Researcher: The target is the UPF0102 protein SynPROS91_01528 from Synechococcales, or possibly one domain of it. Its site combines a loop with an arginine-rich helical stretch.

Target sequence: MVESTSSCRVLLPHSQVRGAQAERYVKEILLRHGWRLLEHNWSCRYGEIDLLLTKQSFPNRRLLVVEVKARRRSGLDGWGLAAFHPAKRRRLARTVRCWQAANPWSEDSYFEVVLALVALPVQRHCVRWFRIDELDRVSR

Starting antibody Fv: VH: EVQLVESGGGLVQPGGSLRLSCAASGFTFSDYDMNWVRQAPGKGLEWVSWINSDGSRIYYADSVKGRFTISRDNAKNSLSLQMNSLRDEDTAVYYCARDIDIDAIYYMDVWGQGTTVTVSS VL: DIQMTQSPSSVSASVGDRVTITCRASQGIIEDLAWYQQKPGKAPKFLIYAISNLASGVPSRFSGSGSGTDFTLTISSLQPEDFATYYCLQVISDPLTFGGGTKVEIK

Co-folded model of the target and the binder:
């Protein structure tokens, strides 16, 4: 279970810069909670992984895959789960399988996949976390 | 009919350069990812490179990384492979192949007839 | 990198024979396996995808099976046009890797 944290600084230049800052902000939260970064913007022919992190745990190493979405109008999107379609979930699952194939050492690790929604403008309590259990069960 | 036609093969000295082209017709080229695959004389198939539909992502086999450059021109329906610093082991028939997406998995469904590259002193 | 090992490297067979070709991956590839047919001087032809699904226009005498790391291509009754070299391909990760090929020859 990933803890929800809501510490935000307001920076509103360009939409691309806001997206990159949302990613950095999510990364910094996870690093402060004891995670180590393994991949940032890792890609294969099937897609991209925004962040992949690890944390030592018993009995197995934990691996966390994080998809980061920044939203300008958080209320209209209902915090964005509807926008994370089954097709996008399948592509992410496919991409995670590619990473696992490229990193066979990870076979014994416990994988979790989460969506981090960052409400724009970046303010206090701007990050919400959603666990994506379906990816683990239907991953092929 | 969907077709891929390679051209630009020939004889070249070690250390030389050659540019291969692949002309696509019969489908919307800009919707499809593309591959280069080669086959040395009497040997099996070896994947060489891949480029996605808009050219924003590219991968190479380790054996050609840094020497070959894949590119595409979607306005001209063409795929290219620039081959520099050629070696004897690059001698092969070079095929271009289109990826098809079936249930989120990519397969090379249509291949060209190939163009022959010979690297010899 | 994922290694794909085909066996046998060649097989001599007569028209009407049942031919079985195997392909083994060095690690699990789930269902991400394709088979290709190549005749001398020609490009490979897309034969089977996702272990067992026939590509368009492929005769029903071809079938594929397997799971995980071990896969099989079967030709139930060999025809004259089936004398060719067959390759498996894993498509789960880059670099894509082919098996070494199995040549099916006239006995």
């Amino acid at each position: 279970m990933v803890e929800s944290t809501s510490s935000c600084r307001v920076l509103l230049p360009h939409s691309q810069v806001r997206g990159a800052q949302a990613e950095r902000y999510v990364k910094e939260i996870l690093l402060r909670h004891g995670w180590r970064l393994l991949e940032h913007n890792w890609s294969c022919r099937y897609g991209e992984i925004d962040l992949l992190l690890t944390k030592q745990s018993f009995p197995n190493r934990r691996l966390l895959v994080v998809e980061v979405k920044a939203r300008r109008r958080s209320g209209l999107d209902g915090w964005g789960l509807a926008a994370f379609h089954p097709a996008k979930r399948r592509r992410l699952a496919r991409t995670v399988r590619c990473w696992q194939a490229a990193n066979p050492w990870s076979e014994d690790s416990y994988f979790e996949v989460v969506l981090a929604l960052v409400a724009l403008p970046v303010q206090r309590h701007c990050v919400r976390w959603f666990r994506i259990d379906e990816l683990d069960r239907v991953s092929r | 009919e969907v077709q891929l036609v390679e051209s630009g093969g020939g004889l070249v000295q070690p250390g030389g350069s050659l540019r291969l082209s692949c002309a696509a017709s019969g489908f919307t080229f800009s919707d499809y990812d593309m591959n280069w695959v080669r086959q040395a004389p009497g040997k099996g198939l070896e994947w060489v490179s891949w480029i996605n539909s808009d050219g924003s992502r590219i991968y190479y086999a380790d054996s050609v990384k840094g020497r070959f450059t894949i590119s595409r021109d979607n306005a001209k329906n063409s795929l290219s492979l620039q081959m520099n610093s050629l070696r004897d082991e690059d001698t092969a028939v070079y095929y271009c192949a289109r990826d098809i997406d079936i249930d989120a998995i990519y397969y090379m469904d249509v291949w060209g007839q190939g163009t022959t590259v010979t690297v010899s002193s | 990198d994922i290694q794909m090992t085909q066996s046998p490297s060649s097989v001599s067979a007569s028209v009407g024979d049942r031919v079985t070709i195997t392909c083994r991956a060095s690690q699990g590839i789930i269902e991400d396996l394709a088979w290709y047919q190549q005749k001398p001087g020609k490009a490979p032809k897309f034969l089977i995808y996702a272990i067992s699904n026939l590509a368009s226009g492929v005769p029903s005498r071809f079938s594929g099976s397997g799971s995980g790391t071990d896969f099989t291509l079967t030709i139930s009754s060999l025809q004259p046009e089936d004398f060719a070299t067959y390759y498996c391909l894993q498509v789960i990760s880059d670099p894509l890797t082919f098996g070494g090929g199995t040549k099916v020859e006239i006995k």

Modeller: Every structure and binding effect we discuss is computed, not measured. Numbering is sequential along each chain.

Researcher: The first round pairs heavy-chain D103W with light-chain D94W. These aspartates form salt bridges with target Arg90 and Arg45, respectively. What happens?

Modeller: Predicted binding is weaker, so the start remains the working design. Neither tryptophan can be placed reliably. Trading complementary charges for bulk may hurt, but their effects can't be separated.

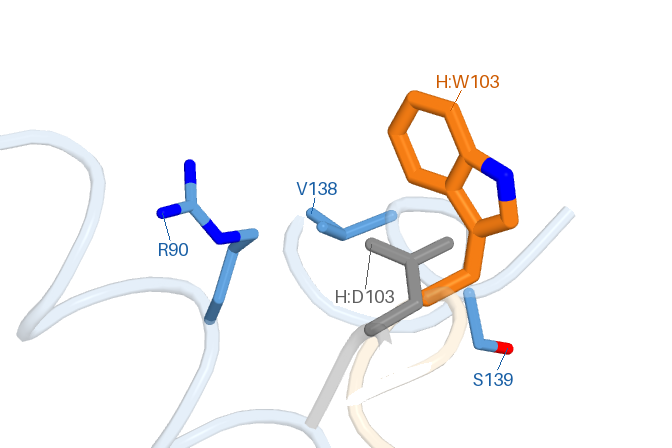
Heavy-chain D103W, with the old side chain gray, the new one orange, and target Arg90, Val138 and Ser139 blue. The close-ups each come from a single predicted structure, whose polar contacts are dashed; the discussion ignores those that don't recur across predictions.

Researcher: What about light-chain I92L, where isoleucine rests against target Ala101?

Modeller: That is a predicted gain, and it is kept. Leucine also meets Ala101, so the contacts don't explain it; its different branching may fit better.

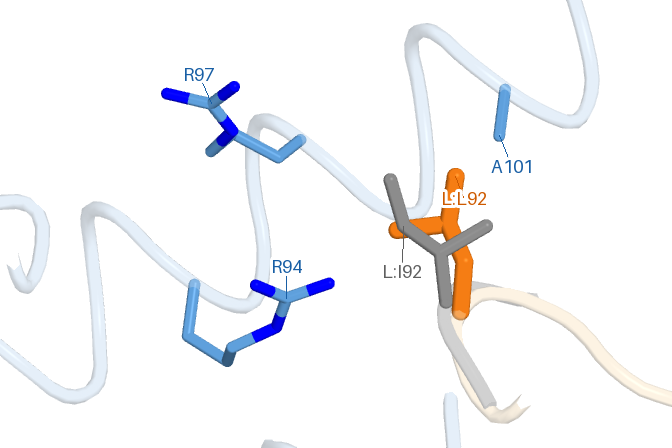
Light-chain I92L beside target Arg94, Arg97 and Ala101.

Researcher: Light-chain Ile30 lies against target Arg97. How does I30Y fare?

Modeller: The predicted effect is positive, and it joins the working design. Tyrosine keeps that contact and hydrogen-bonds to target Gln100, while light-chain Glu31 gains a salt bridge to Arg97. A ring with a polar tip probably suits both neighbours.

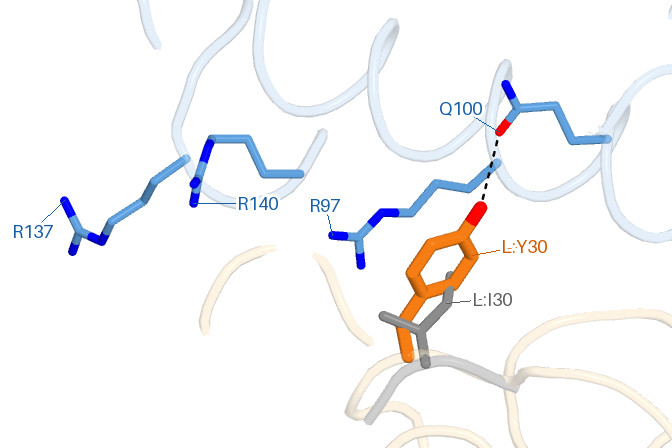
Light-chain I30Y near target Arg97 and Gln100.

Researcher: And light-chain D32E, lengthening an acid that pairs with target Arg94?

Modeller: It is predicted to be deleterious, so aspartate stays. Glutamate bridges to target Arg94 and Arg97, but Arg94 swaps a hydrogen bond with the heavy-chain Ala104 backbone for one with light-chain Leu92. That rearrangement may outweigh the extra salt bridge.

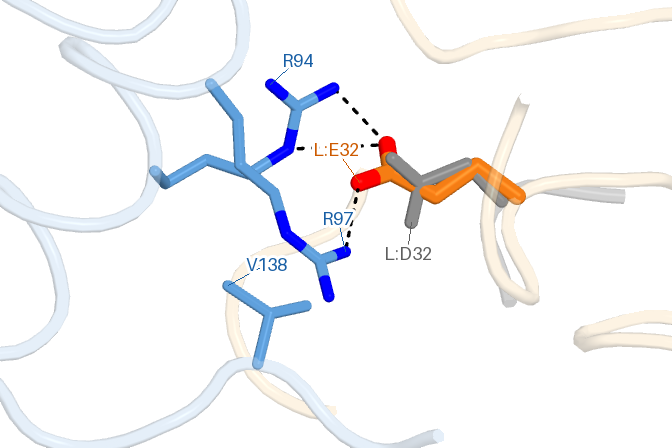
Light-chain D32E with target Arg94 and Arg97.

Researcher: Heavy-chain Arg57 hydrogen-bonds to the backbone of target Cys44 and Arg45, close to the like charge of target Arg91. What does R57F do?

Modeller: It brings a predicted loss and is dropped. Phenylalanine leans on target Glu48 but cannot donate those hydrogen bonds, which apparently matter more than relieving repulsion.

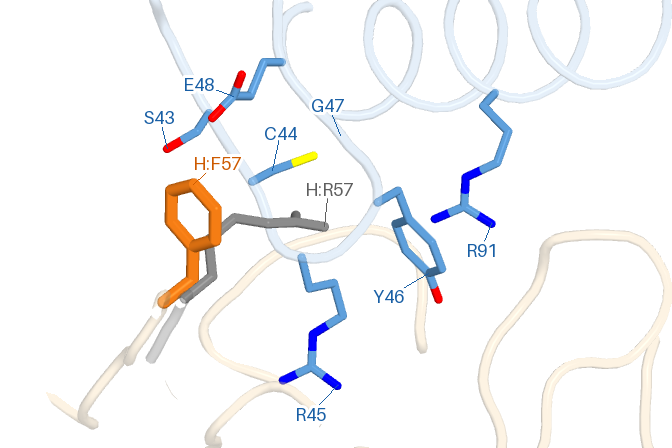
Heavy-chain R57F near target Cys44, Arg45, Glu48 and Arg91.

Researcher: Light-chain Y30K replaces the tyrosine touching target Arg97 and Gln100. What follows?

Modeller: Weaker predicted binding, so tyrosine stays. Lysine still touches Arg97, but puts like charges together and lacks the Gln100 bond, both plausible costs. Arg97's salt bridge also shifts from light-chain Glu31 to Asp32.

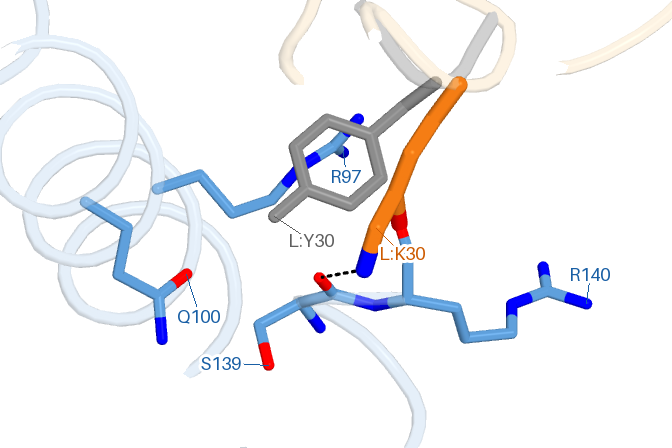
Light-chain Y30K beside target Arg97 and Gln100.

Researcher: Take heavy-chain D103L with light-chain L96R. The aspartate now has no stable target contact, and the leucine sits against target Arg45.

Modeller: The predicted effect is negative, and neither is kept. Heavy-chain Leu103 finds no lasting partner. Light-chain Arg96 hydrogen-bonds to target Tyr46 but presses a positive charge against Arg45. Repulsion is plausible, though this round doesn't isolate it.

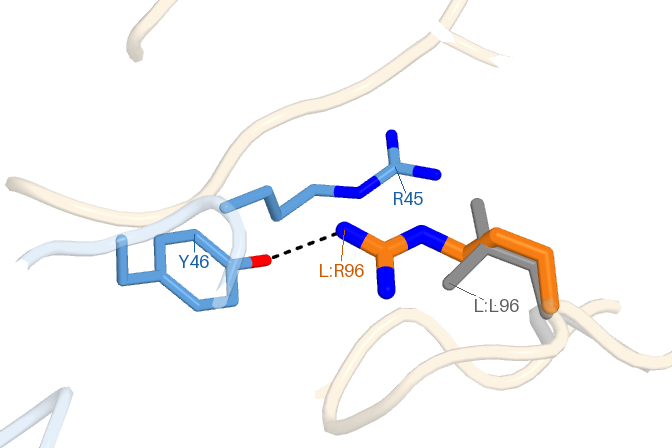
Light-chain L96R with target Arg45 and Tyr46.

Researcher: Heavy-chain Ala104 touches target Arg90, and its backbone hydrogen-bonds to target Arg94. What about A104G?

Modeller: It is predicted to be neutral, and alanine stays. Glycine only grazes target Tyr46 and Arg94, suggesting that alanine's contacts add little in this setting.

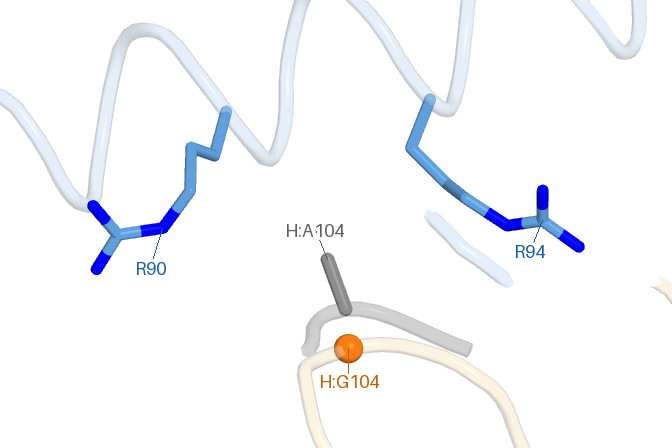
Heavy-chain A104G near target Arg90 and Arg94.

Researcher: How do light-chain D32F and P95K do together? The aspartate pairs with target Arg94, while the proline makes no persistent target contact.

Modeller: They give a large predicted gain, and both enter the working design. Phenylalanine nestles against target Tyr46, Arg94 and Arg97, while lysine has no consistent partner. Heavy-chain Asp103 gains salt bridges to target Arg90 and Arg94, although heavy-chain Tyr59 and Ala104 lose hydrogen bonds. The ring may supply packing while another acid balances the charge, but neither substitution can be credited alone.

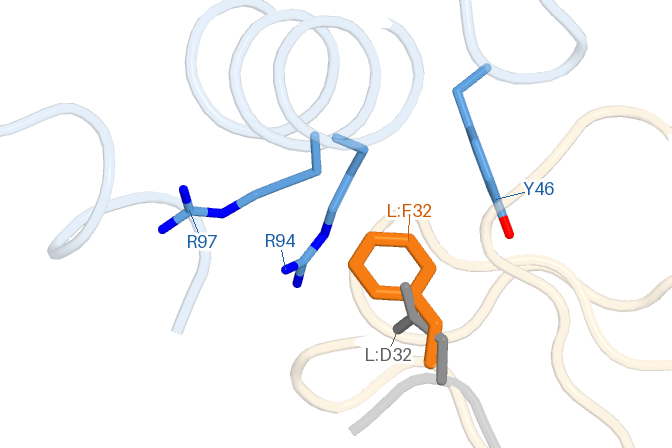
Light-chain D32F among target Tyr46, Arg94 and Arg97.

Researcher: And heavy-chain I105L with light-chain S93T? The isoleucine contacts target Tyr46 and Arg94, and the serine's backbone hydrogen-bonds to target Arg45.

Modeller: Predicted binding is much weaker, so both are dropped. No reliable arrangement emerges to explain why. One or both positions may be sensitive to side-chain shape.

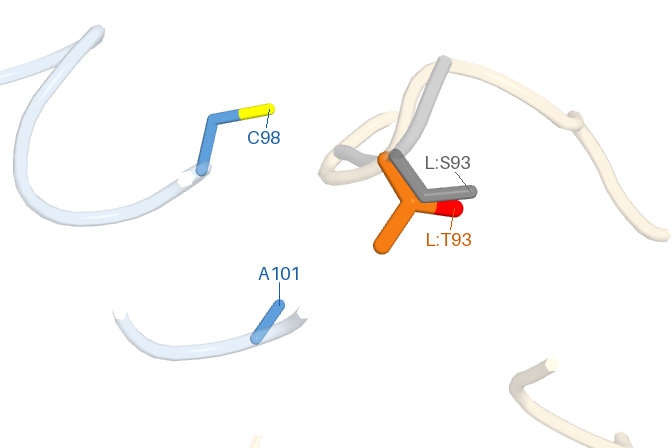
Light-chain S93T with target Cys98 and Ala101.

Researcher: Heavy-chain Ala104 now rests against target Arg90 and Arg91. What does A104G do in this working design?

Modeller: Here it is predicted to be deleterious, and alanine remains. Glycine again just brushes the target, but heavy-chain Asp103 loses both salt bridges. Alanine may steady the loop for those bridges, which were absent when A104G was neutral.

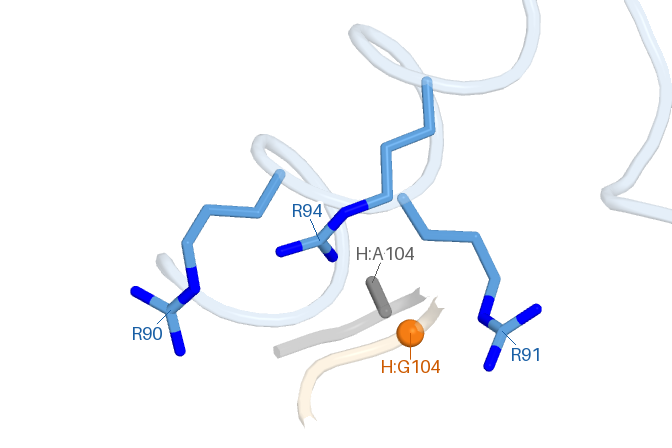
Heavy-chain A104G beside target Arg90, Arg91 and Arg94.

Researcher: What of heavy-chain W50E, where tryptophan lies against target Arg45?

Modeller: Predicted binding is about the same, so tryptophan stays. Glutamate forms a salt bridge with Arg45, and heavy-chain Tyr59 gains hydrogen bonds, while light-chain Ser93 and Asp94 lose contacts with Arg45. These changes may roughly cancel.

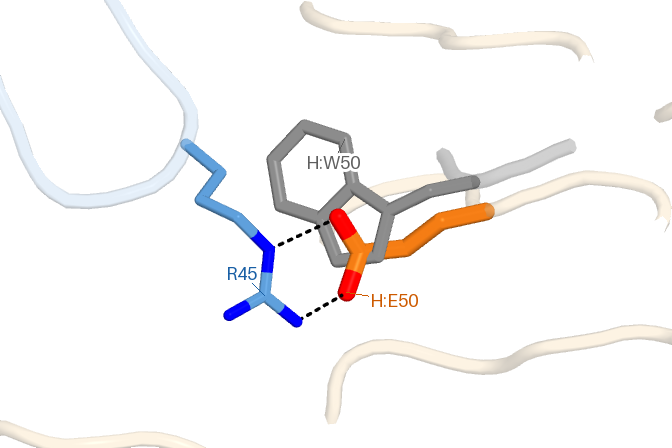
Heavy-chain W50E next to target Arg45.

Researcher: Light-chain Val91 hydrogen-bonds through its backbone to target Arg45 and Tyr46. How does V91K fare?

Modeller: The predicted effect is negative, and valine is retained. Lysine keeps only the Tyr46 bond, and heavy-chain Tyr106 and light-chain Ser93 lose backbone bonds to the same target loop. A long, charged side chain may disturb that network despite new contacts nearby.

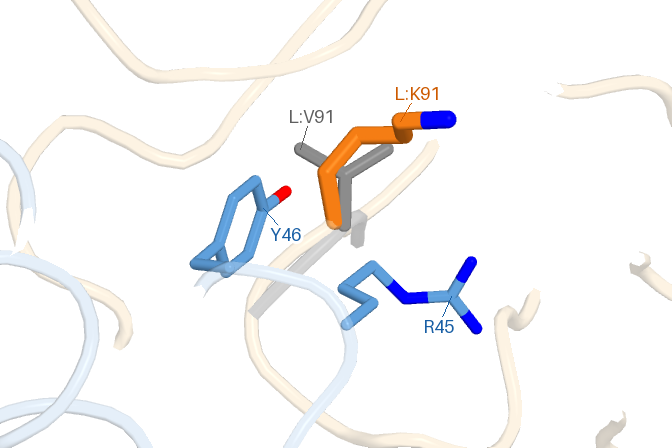
Light-chain V91K near target Arg45 and Tyr46.

Researcher: Consider heavy-chain R57W and A104W. The arginine now bonds to the backbone of target Cys44 and Gly47, and the alanine touches target Arg90 and Arg91.

Modeller: That is a large predicted loss, and neither is kept. Heavy-chain Trp57 meets target Ser43 without those bonds, and Trp104 spreads over target Ala87, Arg90, Arg91 and Arg94. Lost hydrogen bonds, as with R57F, and crowding could both contribute.

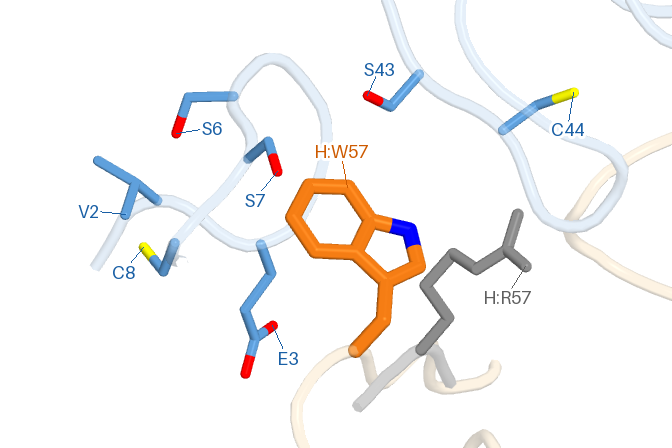
Heavy-chain R57W with target residues including Ser43 and Cys44.

Researcher: Heavy-chain Tyr106 touches and hydrogen-bonds to target Tyr46 and Arg91. What about Y106L?

Modeller: It is predicted to be neutral, so tyrosine stays. Leucine loses Arg91 but preserves the packing and backbone bond with Tyr46, which may be this position's main job.

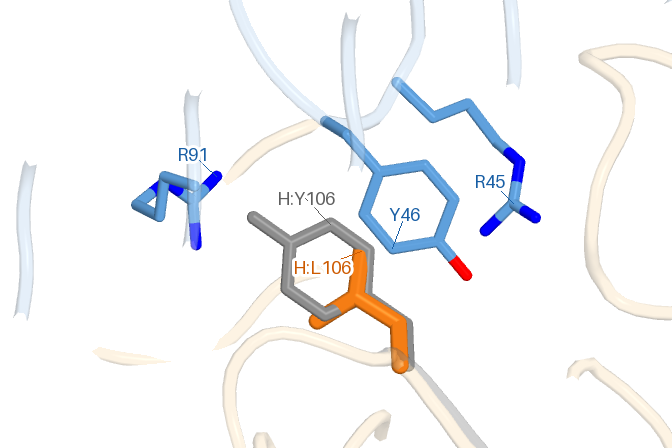
Heavy-chain Y106L beside target Arg45, Tyr46 and Arg91.

Researcher: And heavy-chain D99S, where aspartate now only skims target Arg45?

Modeller: Predicted binding is weaker, and aspartate stays. Serine has no stable target contact, and light-chain Asp94 stops packing against Arg45 while heavy-chain Tyr106 starts. The contacts explain little, but the acid may help balance Arg45's charge from a distance.

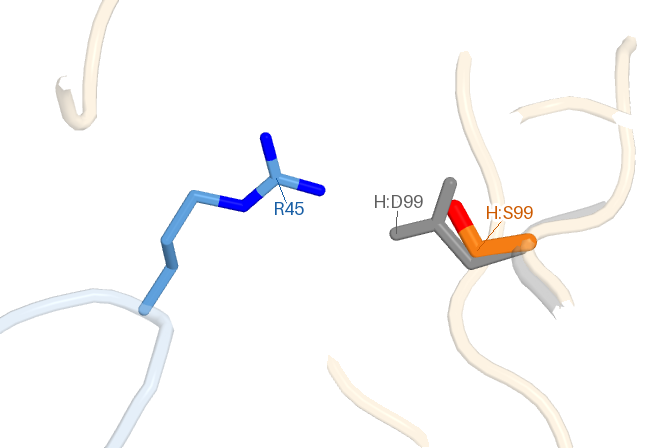
Heavy-chain D99S near target Arg45.

Researcher: Which design ranks best overall?

Modeller: The one carrying light-chain I30Y, D32F, I92L and P95K. Its predicted binding is much stronger than the start's, and its interface is modelled with confidence.

Its sequence: VH: EVQLVESGGGLVQPGGSLRLSCAASGFTFSDYDMNWVRQAPGKGLEWVSWINSDGSRIYYADSVKGRFTISRDNAKNSLSLQMNSLRDEDTAVYYCARDIDIDAIYYMDVWGQGTTVTVSS VL: DIQMTQSPSSVSASVGDRVTITCRASQGIYEFLAWYQQKPGKAPKFLIYAISNLASGVPSRFSGSGSGTDFTLTISSLQPEDFATYYCLQVLSDKLTFGGGTKVEIK

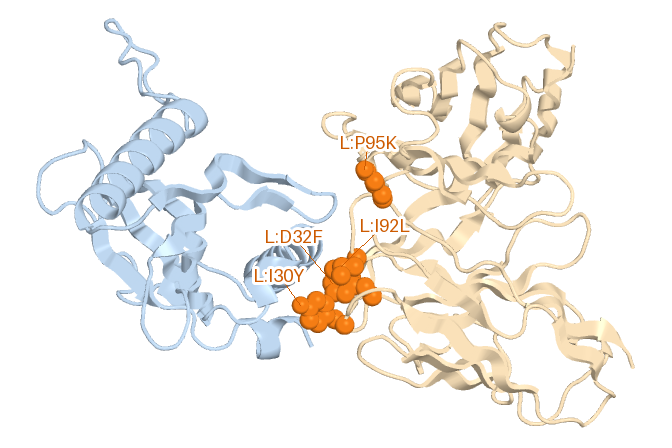
The whole final complex, with the target pale blue, the binder pale orange and side chains that differ from the start as orange spheres.

Researcher: What does this target want from a binder?

Modeller: Along the target helix, the predictions favor light-chain Tyr30 and Leu92 for packing, plus aromatic Phe32, assessed only alongside Lys95. They also favor small heavy-chain Ala104, which sits between Asp103, balancing target arginines, and hydrophobic Ile105.

Around target Arg45 and Tyr46, they favor hydrogen-bonding heavy-chain Arg57, acidic heavy-chain Asp99 and compact light-chain Val91. Heavy-chain position 50 accepts tryptophan or glutamate, and 106 accepts tyrosine or leucine.

They disfavor lysine at light-chain 30 or 91, glutamate at light-chain 32 and aromatics at heavy-chain 57. Paired substitutions also caution against arginine at light-chain 96, tryptophan at heavy-chain 103 or 104 or light-chain 94, and reshaping heavy-chain Ile105 together with light-chain Ser93.